# Comparing minibinder variants against a thioredoxin-like protein

The target is a bacterial thioredoxin-like fold domain-containing protein.

Target sequence: MAKKVEILGKGCPRCKQTEKIVRMAIEELGIDAVVEKVQDINEIVSRGVVATPAVAVDGKVVISGKIPSLDEVKKVLQQA

Starting binder sequence: SLAMRLLRMAIRVVRNVAEVESIYDQIQEESKDERLKARVKRKFDRFTNRIIRLFAKNSFDALRQIAAAIRKTRAELRAALRAVRKANQ

All structures and effects described here come from computation, with none measured by experiment.

## Design 1: p.Ile11Leu

The starting binder is the first parent, and Ile11 on its first helix rests against target Val45. What does p.Ile11Leu do?

Prediction: The substitution is expected to hurt and is not kept. Leu11 still meets Val45, but binder Phe55 loses contact with target Gly48. Leucine and isoleucine are the same size, so the position of the branch probably matters.

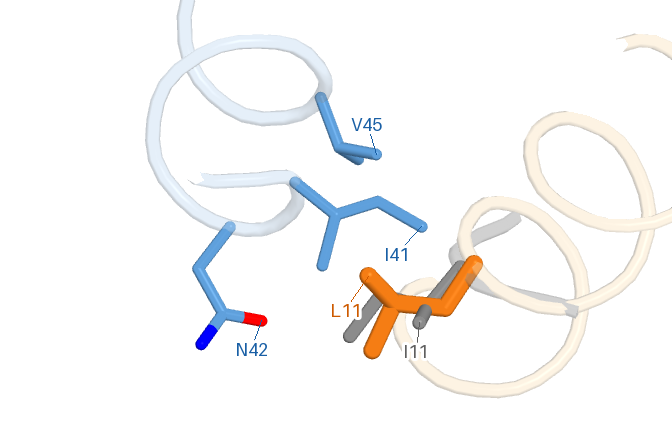
Binder p.Ile11Leu beside target Ile41, Asn42 and Val45, with the old side chain gray, the new one orange and target residues blue. In every panel, a dashed line is a polar contact in that particular model; the description keeps to bonds found in a majority of the models.

## Design 2: p.Thr48Arg

Thr48, on the binder's second helix, lies against Gly65 in a target loop. How does p.Thr48Arg fare?

Prediction: It comes out far behind, so threonine stays. Arg48 keeps the contact and adds a hydrogen bond to the Gly65 backbone. That bond may not repay the cost of confining a long, charged side chain so close to the target.

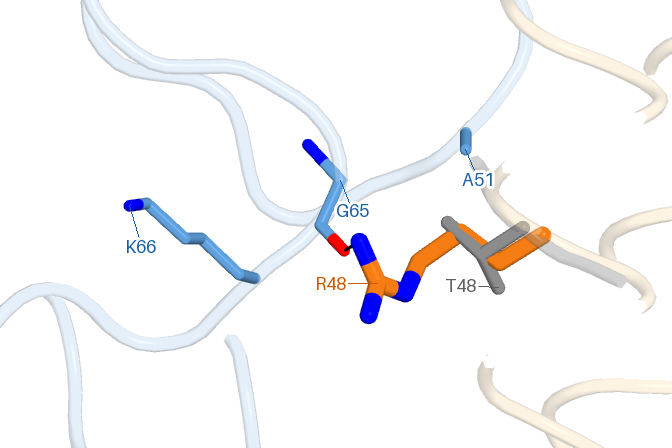
Binder p.Thr48Arg with target Ala51, Gly65 and Lys66.

## Design 3: p.Asp25Leu

Asp25, on the binder's first helix, forms a salt bridge with target Arg14. What follows from p.Asp25Leu?

Prediction: The modelled interface deteriorates sharply, and the parent stands. The variant cannot be placed reliably on the target. Leucine has no charge to pair with arginine, a likely reason for the setback.

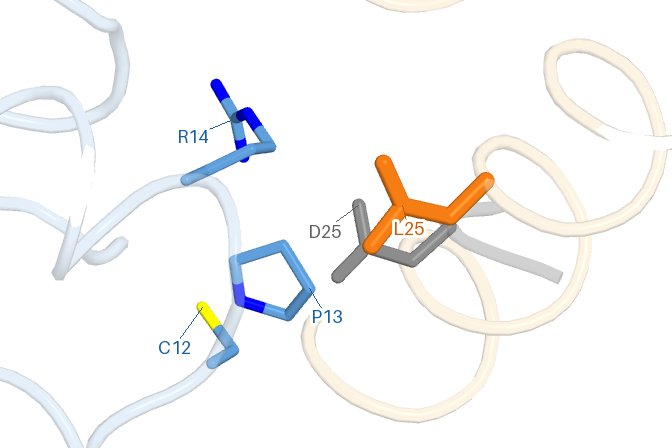
Binder p.Asp25Leu with target Cys12, Pro13 and Arg14.

## Design 4: p.Asp25Trp

What if p.Asp25Trp puts a large aromatic ring where binder Asp25 pairs with target Arg14?

Prediction: This is expected to hurt greatly, and aspartate remains. No dependable arrangement of the complex emerges. Tryptophan can stack against arginine, but here that seems a poor replacement for a charge pair.

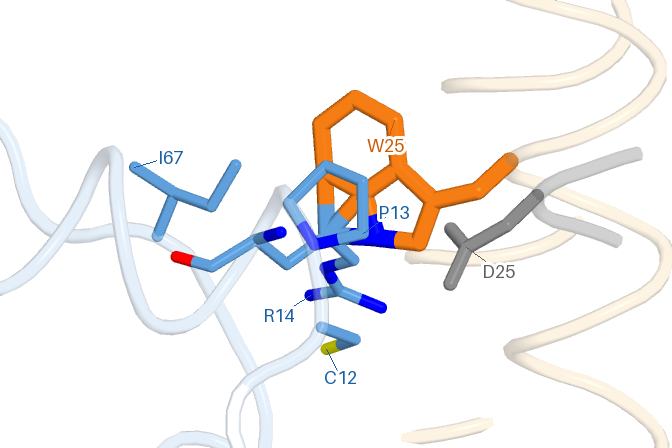
Binder p.Asp25Trp with target Cys12, Pro13, Arg14 and Ile67.

## Design 5: p.Ile11Met

Binder Ile11 meets target Val45 with a branched side chain. How does the unbranched alternative, p.Ile11Met, compare?

Prediction: The design falls far behind the parent and is set aside. Met11 still reaches Val45, while binder Phe55 again parts from target Gly48. Taken with leucine, this suggests that the site prefers isoleucine's stiffer shape, branched near the backbone.

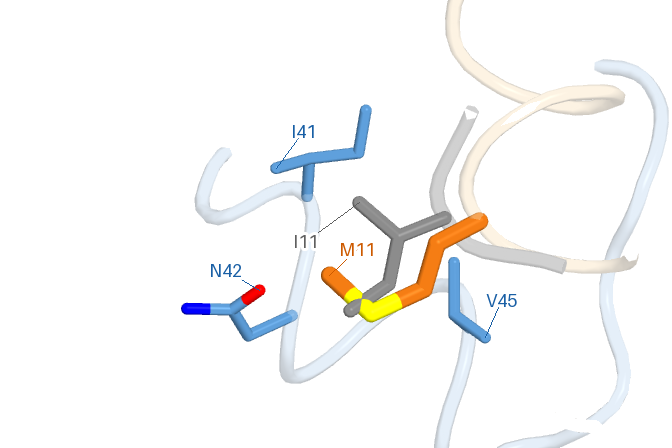
Binder p.Ile11Met with target Ile41, Asn42 and Val45.

## Design 6: p.Asp25Pro

The parent still has its salt bridge from binder Asp25 to target Arg14. What is the effect of p.Asp25Pro?

Prediction: The modelled interface deteriorates severely, so the substitution is dropped. The binder's placement is uncertain. Proline removes the charge and lacks the backbone amide hydrogen used in helical bonding, and either could contribute.

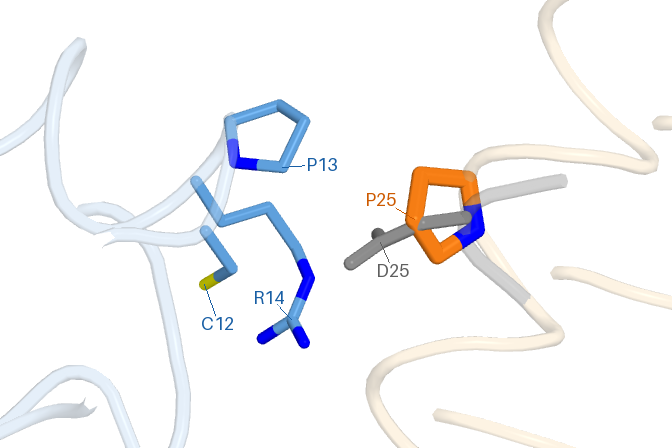
Binder p.Asp25Pro, overlaid on the parent's pose, with target Cys12, Pro13 and Arg14.

## Design 7: p.Ala18Ser

Ala18, on the binder's first helix, has no consistent target contact. What comes of adding a hydroxyl through p.Ala18Ser?

Prediction: The design is about level with the parent, which is retained. Ser18 only grazes target Lys10 and is probably too short to add a useful interaction.

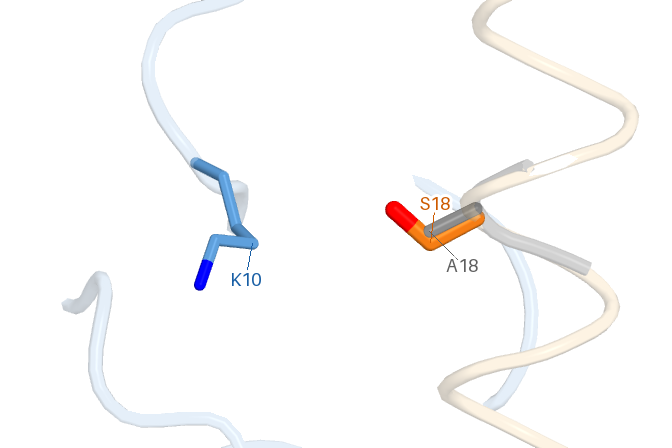
Binder p.Ala18Ser with target Lys10.

## Design 8: p.Ala10Arg, p.Asp25Pro and p.Ile52Leu

Binder Ala10 brushes target Val45, binder Asp25 pairs with target Arg14, and binder Ile52 sits against target Ala51. How do p.Ala10Arg, p.Asp25Pro and p.Ile52Leu fare together?

Prediction: The combination comes out behind, and none of it is kept. Arg10 skims target Val45 and Gly48, Pro25 hardly reaches Arg14, and Leu52 maintains the Ala51 contact. Binder Glu21 gains packing against target Thr52, while binder Phe55 loses target Gly48. The missing salt bridge is a plausible cause, but the contacts do not explain why the setback is milder than with proline alone.

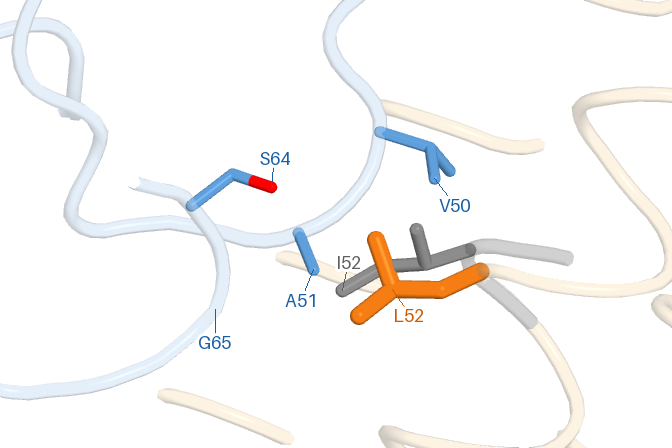
Binder p.Ile52Leu with target Val50, Ala51, Ser64 and Gly65.

## Design 9: p.Ile52Asp

Ile52, on the binder's second helix, covers target Ala51. What happens with p.Ile52Asp?

Prediction: The substitution is expected to hurt badly, so isoleucine stays. The complex has no trustworthy pose. A carboxylate facing alanine's methyl group would probably shed water without gaining a polar partner.

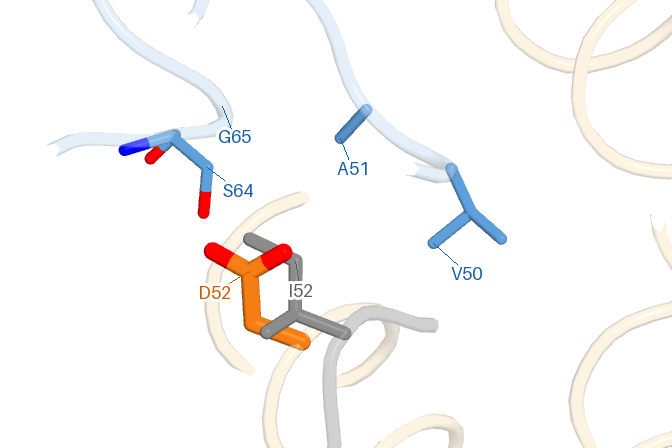
Binder p.Ile52Asp with target Val50, Ala51, Ser64 and Gly65.

## Design 10: p.Phe55Met

Phe55, on the binder's second helix, spans target loop residues Gly48, Val49 and Val50. Where does p.Phe55Met rank?

Prediction: It lands far behind, leaving the parent unchanged. Its contacts cannot be assigned with confidence. Methionine is also hydrophobic, but the loop may need the broad, rigid face of a ring.

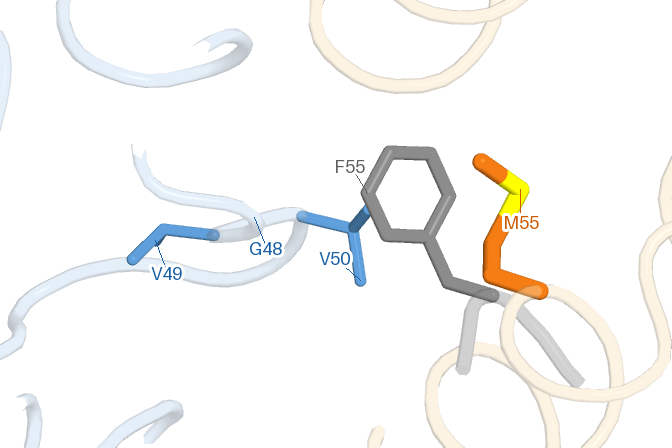
Binder p.Phe55Met with target Gly48, Val49 and Val50.

## Design 11: p.Ala18Met

Binder Ala18 makes no lasting contact with the target. What does the longer side chain of p.Ala18Met do?

Prediction: The modelled interface improves, and this design becomes the parent. Met18 lies against target Lys10, and binder Glu21 adds packing to its hydrogen bonds with target Thr52. Lysine carries its charge on a hydrocarbon stalk, which methionine can probably cover where serine falls short.

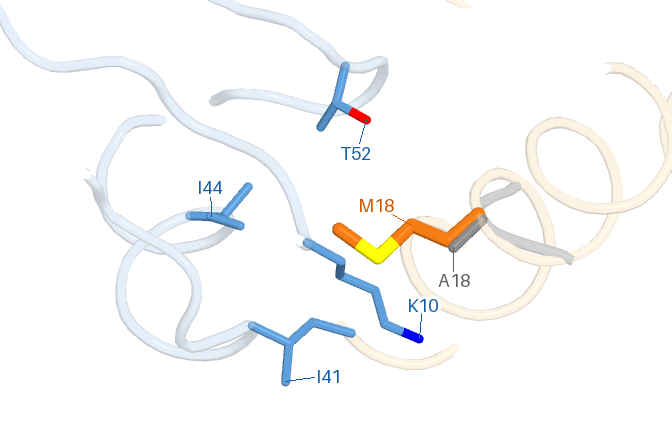
Binder p.Ala18Met with target Lys10, Ile41, Ile44 and Thr52.

## Design 12: p.Leu7Gln

Leu7, early in the binder's first helix, makes glancing contact with target Val45. How does p.Leu7Gln compare?

Prediction: It is expected to help and joins Met18 in the new parent. Gln7 has no persistent target contact, though binder Val17 and Phe55 regain contacts seen in the starting design, with target Val50 and Val49 respectively. The benefit may be indirect, with a polar residue better suited to the interface rim.

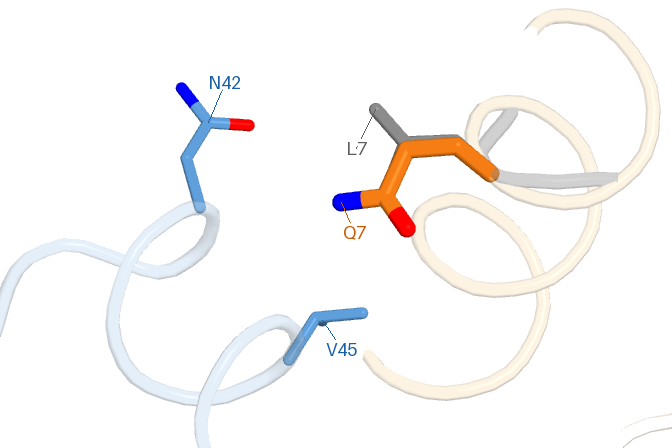
Binder p.Leu7Gln with target Asn42 and Val45.

## Design 13: p.Gln28Met

Gln28, on the binder's first helix, has no regular partner on the target. What does p.Gln28Met change?

Prediction: The modelled interface is essentially unchanged, and the parent keeps glutamine. Met28 finds no partner either, presumably because it lies too far away.

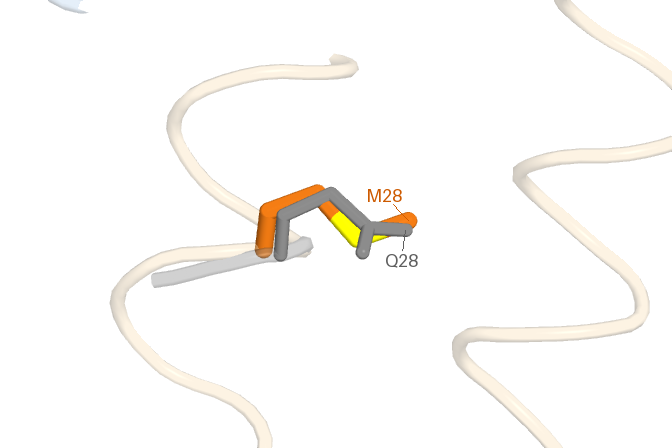
Binder p.Gln28Met, with no target residue near enough to draw.

## Design 14: p.Ile51Phe

Ile51, on the binder's second helix, leans on target Val50. What follows from p.Ile51Phe?

Prediction: The design comes out far behind and is not carried forward. No reliable pose is found. Binder Val14, Val17 and Phe55 already surround Val50, so another ring may overcrowd it.

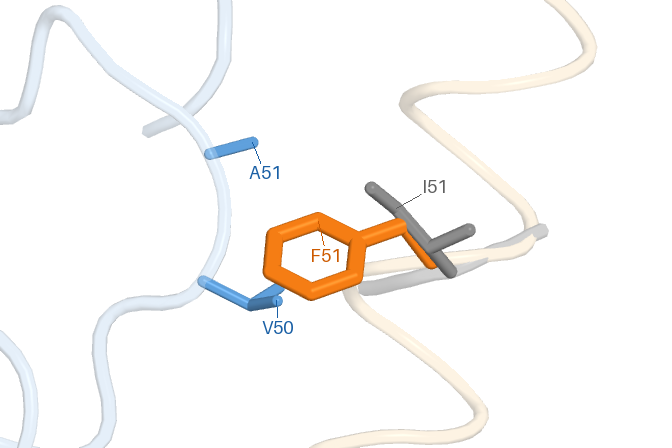
Binder p.Ile51Phe, overlaid on the parent's pose, with target Val50 and Ala51.

## Design 15: p.Phe44Glu

Phe44, on the binder's second helix, lies against target Arg14. How does an acidic replacement, p.Phe44Glu, fare?

Prediction: The modelled interface deteriorates, so phenylalanine remains. Glu44 makes only marginal contact with Arg14, which now rests against binder Tyr24. An opposite charge does not guarantee a salt bridge, and the ring's packing appears more useful here.

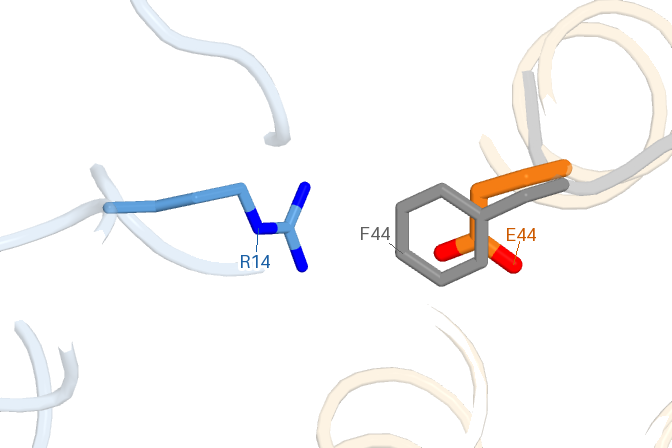
Binder p.Phe44Glu with target Arg14.

## Design 16: p.Asp25Glu, p.Gln28Met and p.Ile51Ser

Binder Asp25 forms its salt bridge with target Arg14, binder Gln28 lacks a stable contact, and binder Ile51 meets target Val50. What do p.Asp25Glu, p.Gln28Met and p.Ile51Ser do together?

Prediction: The combination comes out ahead, and all three are kept. Glu25 packs against target Cys12 and Arg14 in place of the salt bridge, Met28 still has no partner, and Ser51 just brushes Val50. Binder Ile11 also gains contact with target Ile41.

Glutamate may help by extending its reach while staying negative, and serine may leave room for its neighbours to settle. No substitution can take sole credit, although p.Gln28Met made little difference alone.

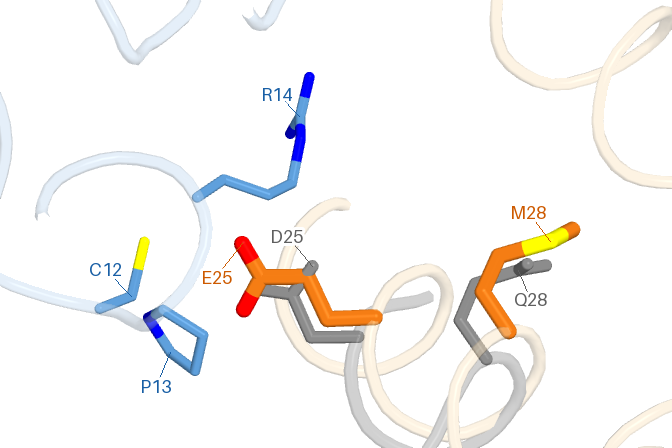
Binder p.Asp25Glu and p.Gln28Met with target Cys12, Pro13 and Arg14.

## The best design overall

Design 16 comes out far ahead of the starting binder in the prediction, with a confidently modelled interface. It carries p.Leu7Gln, p.Ala18Met, p.Asp25Glu, p.Gln28Met and p.Ile51Ser.

Final binder sequence: SLAMRLQRMAIRVVRNVMEVESIYEQIMEESKDERLKARVKRKFDRFTNRSIRLFAKNSFDALRQIAAAIRKTRAELRAALRAVRKANQ

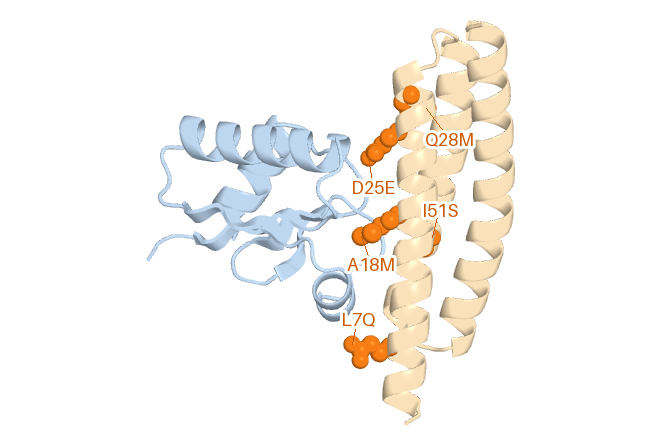
The whole final complex, with the target pale blue, the binder pale orange and side chains that differ from the start as orange spheres.

## What this target wants from a binder

The predictions favor closely fitted hydrophobic side chains over target Ile41, Val45 and the loop from Gly48 to Ala51. On the binder, that means isoleucine at 11, a nonpolar residue such as isoleucine at 52, and phenylalanine at 55. Binder Val14, Val17 and Arg15 also cover this patch, and binder Glu21 hydrogen-bonds to target Thr52, though these positions are not varied.

Around that patch, the favored binder has methionine at 18 to reach target Lys10, compact threonine at 48 against target Gly65, and polar glutamine at 7. Target Arg14 is best served by a ring at binder position 44 and an acidic residue at 25.

The predictions argue against leucine or methionine at binder position 11, leucine, tryptophan or proline at 25, and methionine at 55. They also disfavor acids at 44 and 52, arginine at 48, and a bulky ring at 51, where small serine is tolerated in combination.